The site on this target, a RelE/ParE family toxin of a type II toxin-antitoxin system from candidate phyla bacteria, posed a problem of mixed chemistry. A binder had to cover aromatic and aliphatic side chains where a strand met the helices, while accommodating the lysines and arginines around them and the polar groups along the strand. All structures here were modelled, and every effect on binding was a computed judgement of the predicted interface, with nothing measured.

Target sequence: MHFTFSESASRDVKKLPKNIQKRLRTKLRHCQSAAEPLSFGKRLSKHQVATHRFRVGAYRLLVKQTGQELRILRVRHRKDVYKT

Starting nanobody, numbered sequentially along the chain: QVQLVESGGGLVQPGGSLRLSCAASRSVSSFSYMGWYRQAPGKERESVASHFRGLFTIYADSVKGRFTISRDNAKNTVYLQMNSLKPEDTAVYYCTTLLRSSTRHSWGQGTQVTVSS

In silico complex, binder last:
Amino acid sequence: MHFTFSESASRDVKKLPKNIQKRLRTKLRHCQSAAEPLSFGKRLSKHQVATHRFRVGAYRLLVKQTGQELRILRVRHRKDVYKT
Amino acid sequence: QVQLVESGGGLVQPGGSLRLSCAASRSVSSFSYMGWYRQAPGKERESVASHFRGLFTIYADSVKGRFTISRDNAKNTVYLQMNSLKPEDTAVYYCTTLLRSSTRHSWGQGTQVTVSS
């Protein structure tokens, strides 16, 4: 499986502090090298678009799985995740 | 659609170097993502290098410090420089891209790399 970023998620990441961007990079590297990358996240059954949610510190990644692609849709602080 | 053609694979001795090329039918400046994957016999395909445009590059731990992804916009080509090659680097190597306007990845046919004495 491999991660990609939507345009919105790319903009979200660029606004984050650099230390959080580094933690995100590290998390994605670990997930991509794992036998079961989806085990690092939680399945979402009620979200209209996202299929999974991953965690990086206080931030959440909304992710849509389509086959072997894990598309990161948004990156939001945990207190903001319900606003969209 | 993007057509991708890998080349530059071959047989090399341990400690040697190879540069893989991935020629694209579209401008590589249009890609939001460029990646190299490999698959050894009996193993799952694994990410080797992933470049997320405007963000960062991720390498697998097994190749960090030895492999470098790059591109040449004028030639519409993505590269993988592989140094200090080891027998465990033996695999079929695939390039993949994602256009900024697309939701589907494009994949090449692969090129064989064999590291053996």

At the start, the binder's CDR2 lay across the hydrophobic part of the site through F52, L55, F56 and I58. Framework D61 formed a salt bridge with target R29, while framework Y37 and CDR3 residues L98 and H105 met the strand carrying target H2 and T4.

The first candidate, F52I, was predicted to bind far better and became the incumbent. The phenylalanine had contacted target F3 and F5, whereas isoleucine kept only F5. Elsewhere, binder Y33 settled against target H2 and T4, and binder Y37 gained a hydrogen bond to the H2 backbone. The smaller side chain may have let the nanobody seat more closely along the strand.

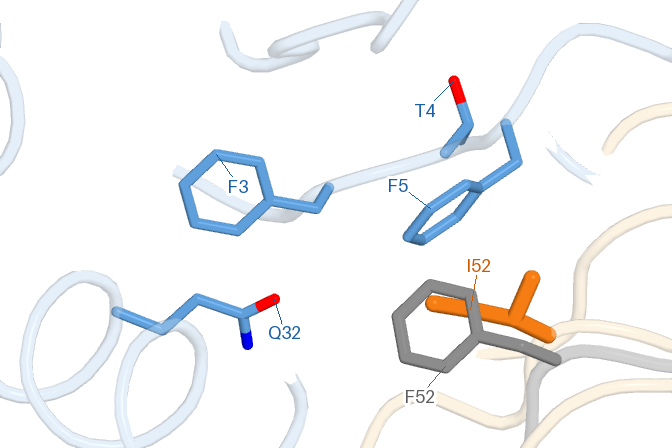
F52I beside target F3, T4, F5 and Q32, with the old side chain gray, the new one orange and target residues blue. Each close-up shows one of several predicted models, with close polar atoms joined by dashes; the text follows the consensus of the predictions, so the two can differ.

Combining I52L, Y59K and S102E gave a candidate that scored far below the incumbent. Leucine still reached target F5, K59 lost the tyrosine's faint contact with target R29 and S33, and E102 only grazed target E7 and R71. The pose shifted, making some new contacts but undoing the Y33 and Y37 gains at target H2 and parting binder L55 from F5. No single mutation could be blamed.

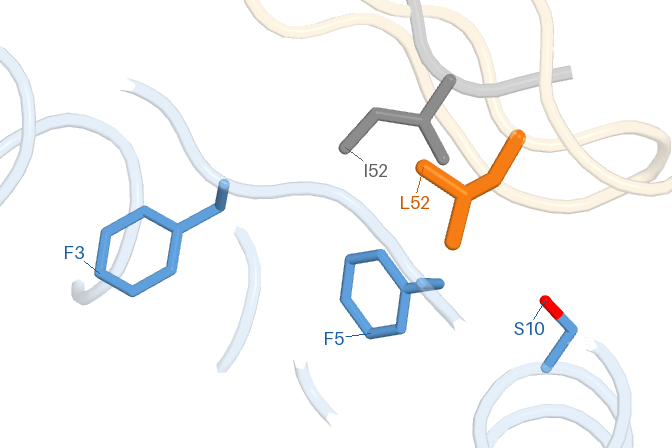
I52L with target F3, F5 and S10.

Predicted binding was sharply reduced by I58V. This CDR2 isoleucine had rested against target L28, R29 and Q32 on a helix, and valine no longer reached Q32. The penalty was large for one carbon, suggesting that the fit here depended on the side chain's full length.

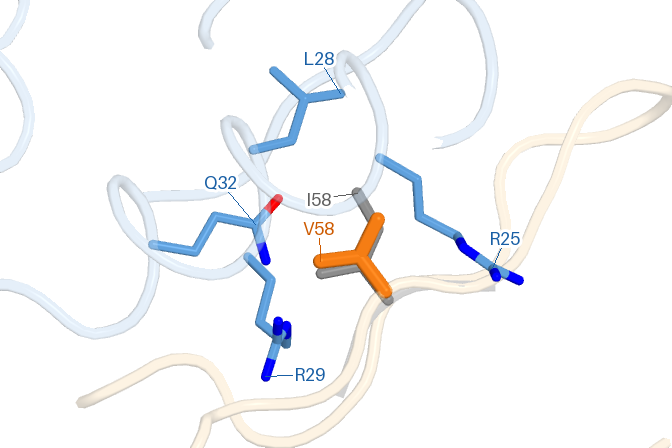
I58V with target R25, L28, R29 and Q32.

F56L was predicted to be very damaging. The binder's ring had sat among target F5, L24, L28 and R25, bridging strand and helix, and with leucine the complex could not be modelled reliably. Hydrophobicity alone was apparently insufficient, and the broad aromatic face probably mattered.

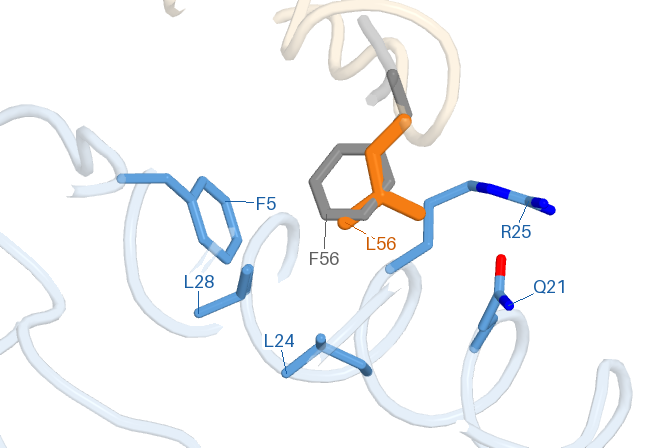
F56L with target F5, Q21, L24, R25 and L28.

With L55K, the nanobody was predicted to bind much worse, and its placement became uncertain. The leucine had covered target F5, S10, V13 and K14. Lysine would bring a positive charge onto this largely nonpolar patch, next to the target's own K14, which plausibly explained the loss.

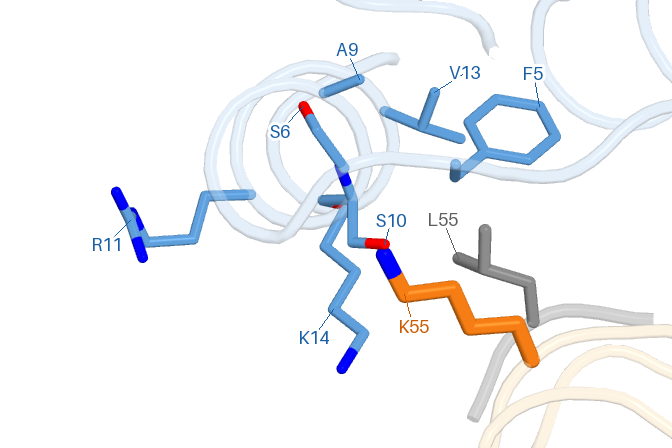
L55K laid onto the earlier design's pose, with target F5, S10, V13 and K14.

The I52T candidate fell far below the incumbent in score. Threonine retained the contact with target F5, but the hydrogen bonds from binder Y37 to the H2 backbone and from the binder T57 backbone to target R25 disappeared, as did the contact of I58 with target Q32. Touching F5 was evidently not enough, and this short, polar side chain seemed to support the surrounding interface poorly.

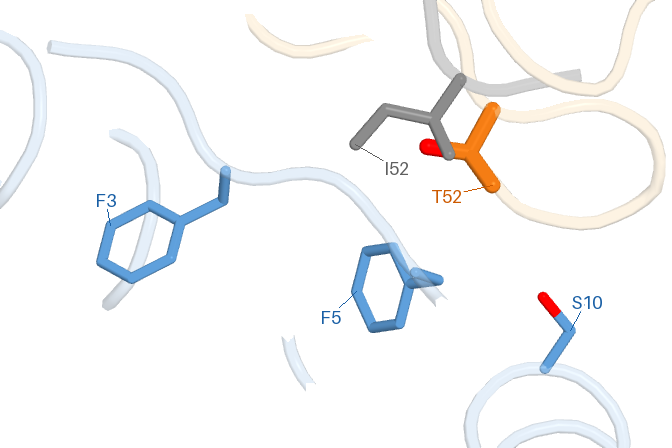
I52T with target F3, F5 and S10.

In CDR1, Y33Q was predicted to bind worse. The tyrosine had lain against target H2 and T4; glutamine kept T4 and hydrogen-bonded to the target F3 backbone, but left H2. The same Y37 and T57 hydrogen bonds were lost, and binder F56 drew away from target L28. The new bond apparently did not make up for the ring.

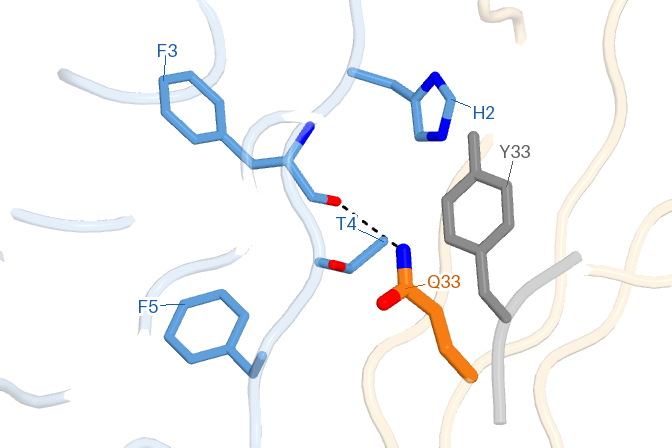
Y33Q with target H2, F3, T4 and F5.

I58H reduced predicted binding greatly, leaving no dependable model of the complex. A flat, polar imidazole was probably a poor substitute for isoleucine against target L28 and the aliphatic stems of R29 and Q32.

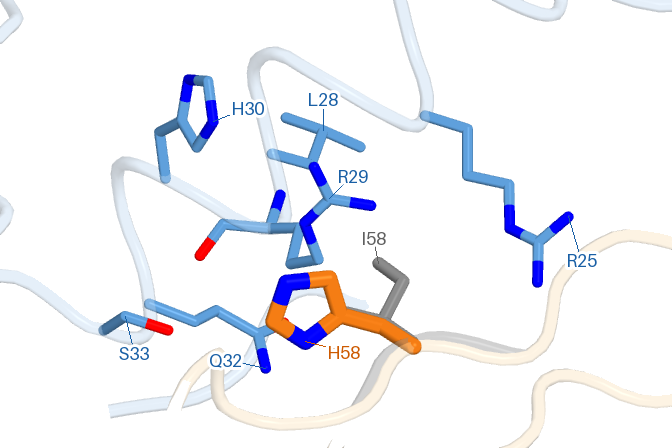
I58H laid onto the earlier design's pose, with target R25, L28, R29 and Q32.

Together, I52H, R53P and S101G were predicted to be advantageous, and this candidate became the incumbent. Histidine contacted target F5 as isoleucine had, positions 53 and 101 made no lasting target contact before or after, and binder I58 lost target Q32. The contacts did not explain the gain. Proline and glycine might have altered loop conformation, and removing R53 took a positive charge away from a binder facing a basic surface, but the contributions could not be separated.

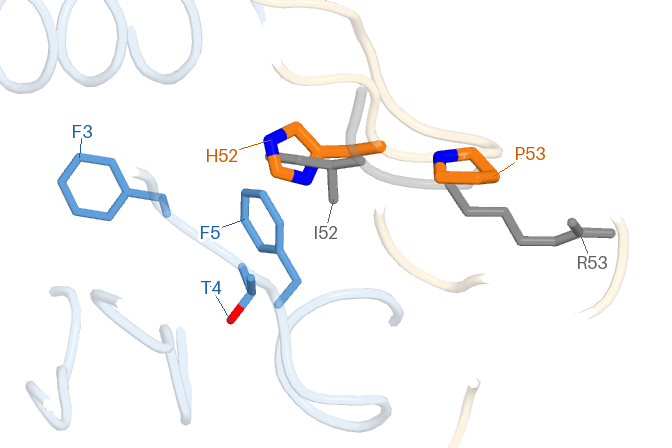
I52H and R53P with target F3, T4 and F5.

L98Y, in CDR3, scored far below this new incumbent. Leucine had rested on target T4, whereas tyrosine reached to target E69 and R71, hydrogen-bonding to both and leaning against R71. The T4 contact went, along with the bond from binder Y37 to the H2 backbone. The larger side chain seemed to gain its polar contacts at the expense of the fit along the strand.

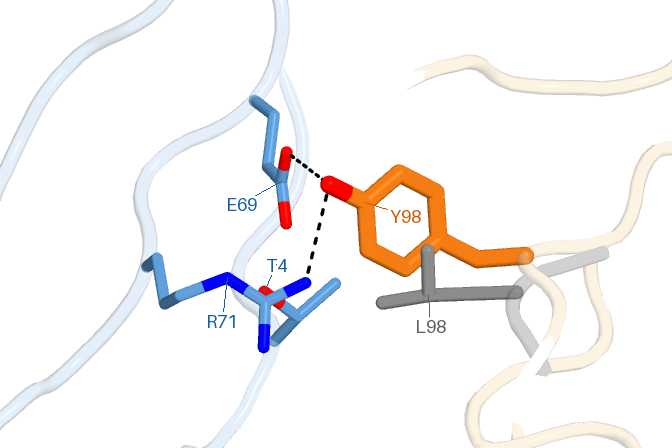
L98Y with target T4, E69 and R71.

A candidate carrying G54R, L55W and I58Y was predicted to bind far worse, with no trustworthy pose. Arginine replaced a glycine that had just brushed target K14, and large aromatics replaced the aliphatic residues over target V13 and L28. Charge repulsion and crowding were both plausible, though neither was isolated.

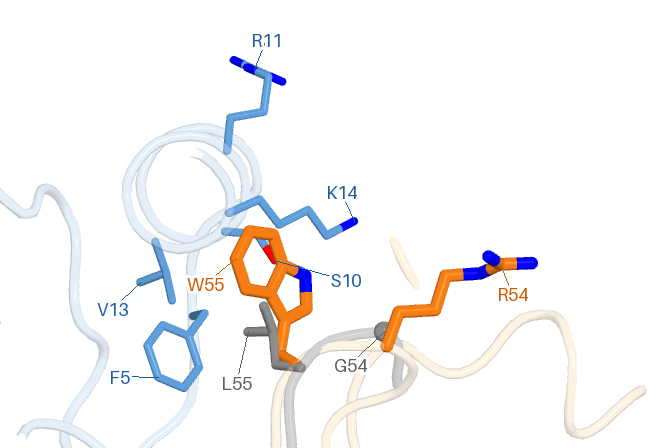
L55W and G54R laid onto the earlier design's pose, with target F5, S10, R11, V13 and K14.

Predicted binding also dropped steeply with H52F, G54D and T57D. D54 formed a salt bridge with target K14, but D57 lost the backbone hydrogen bond to target R25. Phenylalanine regained target F3, while binder Y33 left target H2 and binder D61 lost its packing against target S33. The pairing of F52 with a disengaged Y33 echoed the starting design, although the aspartates may have shared the blame.

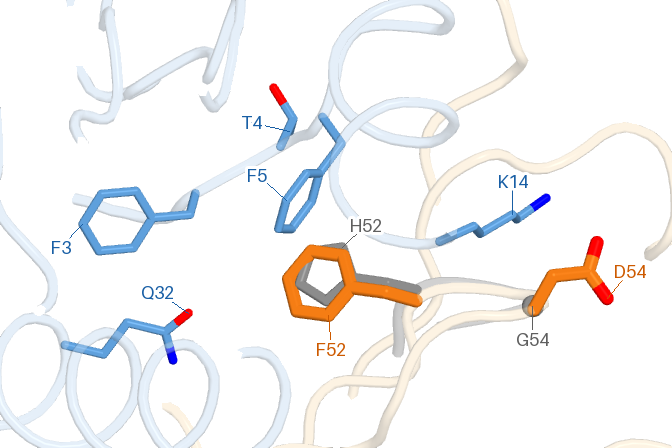
H52F and G54D with target F3, T4, F5, K14 and Q32.

The combination of F56S, Y59F and L98I was predicted to be severely damaging, and the binder could not be placed with confidence. Y59 had only skimmed target R29, and L98 had contacted target T4. Given the F56L result, removing the ring from among target F5, L24, R25 and L28 was the likeliest cause.

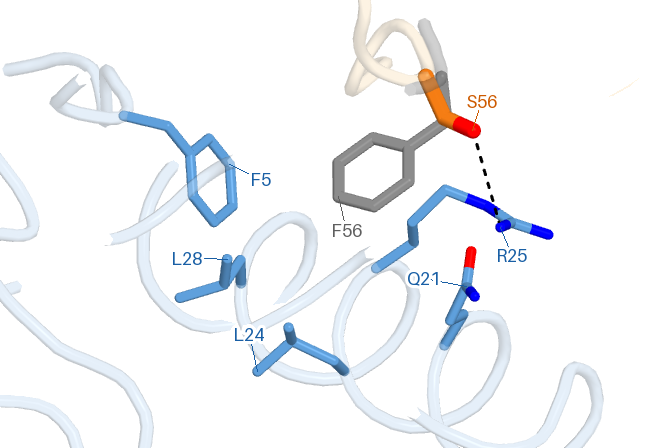
F56S with target F5, Q21, L24, R25 and L28.

G54W on its own scored below the incumbent. Tryptophan made no more than the glancing contact with target K14 that glycine had. The contacts offered no clear reason, though the loop may have needed glycine's backbone freedom.

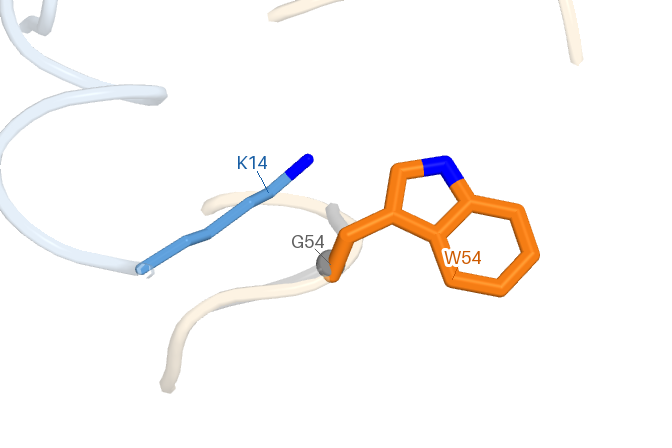
G54W with target K14.

With Y33G, L98V and S102T, predicted binding was greatly reduced and the pose was unreliable. These mutations removed the ring lying on target H2 and T4, shortened the leucine beside T4, and altered a serine at the fringe of target R71. Thinning the cover over the strand probably mattered most.

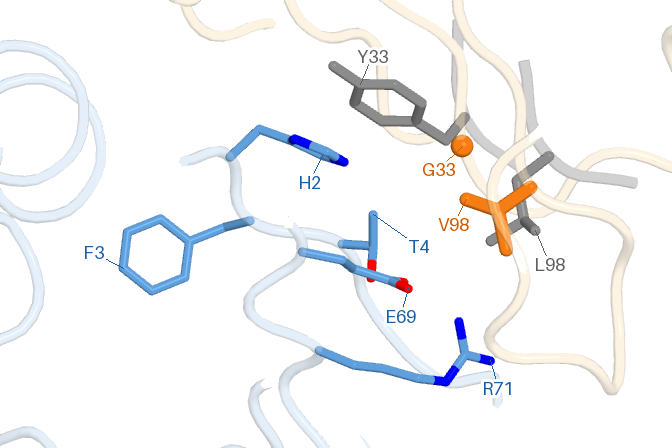
L98V and Y33G with target H2, T4, E69 and R71.

The single mutation L98S was predicted to bind worse. Serine made no persistent target contact, consistent with a modest but useful role for leucine against target T4.

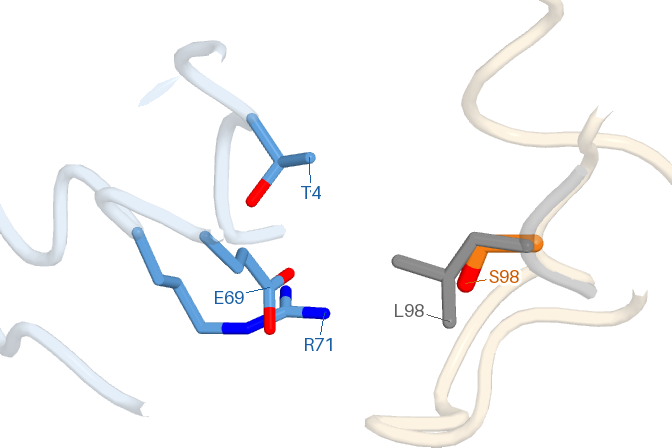
L98S with target T4, E69 and R71.

L98I likewise scored below the incumbent. Isoleucine preserved the contact with target T4, yet the distant hydrogen bond from the binder T57 backbone to target R25 was lost. Branching nearer the backbone may have subtly changed how the nanobody sat.

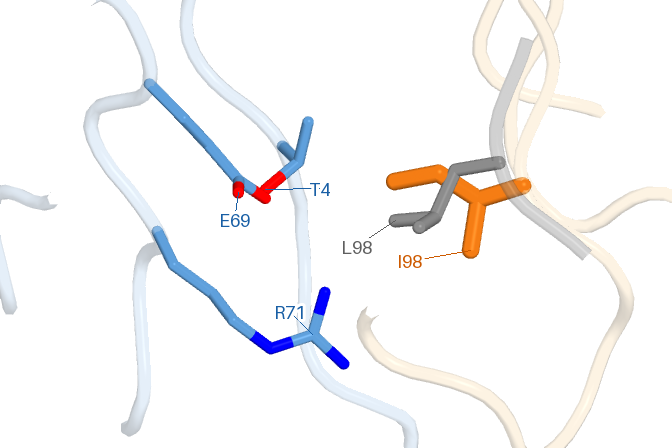
L98I with target T4, E69 and R71.

The best design overall was therefore the I52H, R53P and S101G candidate, which differed from the start by F52H, R53P and S101G. It was predicted to bind far better than the starting nanobody, with a confidently modelled interface.

Final sequence: QVQLVESGGGLVQPGGSLRLSCAASRSVSSFSYMGWYRQAPGKERESVASHHPGLFTIYADSVKGRFTISRDNAKNTVYLQMNSLKPEDTAVYYCTTLLRGSTRHSWGQGTQVTVSS

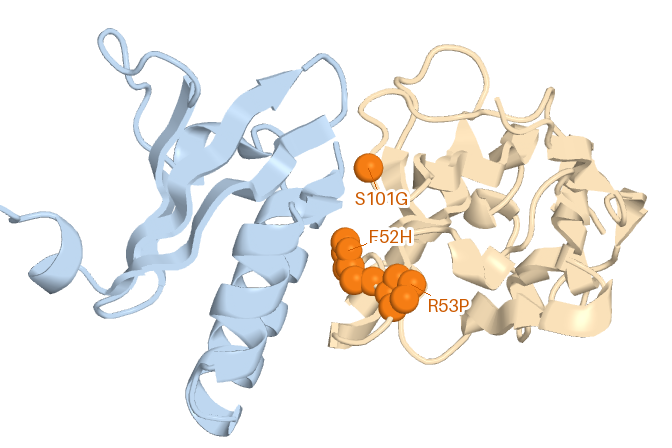
The final complex, with the target pale blue, the binder pale orange and the side chains that differ from the start as orange spheres.

For this target, the predictions favored a closely fitted hydrophobic CDR2: leucine at 55 over target F5 and V13, phenylalanine at 56 among target F5, L24, R25 and L28, and isoleucine at 58 against target L28 and R29. Beside F5, position 52 did best with isoleucine, or with histidine accompanied by P53 and G101, and poorly with phenylalanine or threonine. Along the strand, they favored tyrosine at 33 and leucine at 98 over target H2 and T4. Better designs also kept the hydrogen bonds from binder Y37 to H2 and from the T57 backbone to R25, and the final model retained binder H105 at H2 and the D61 salt bridge to R29. The changes to avoid were shrinking the hydrophobic anchors, putting charged or polar side chains at 55 or 58, adding bulk at 54 or 98, and trading existing packing for a new hydrogen bond or salt bridge.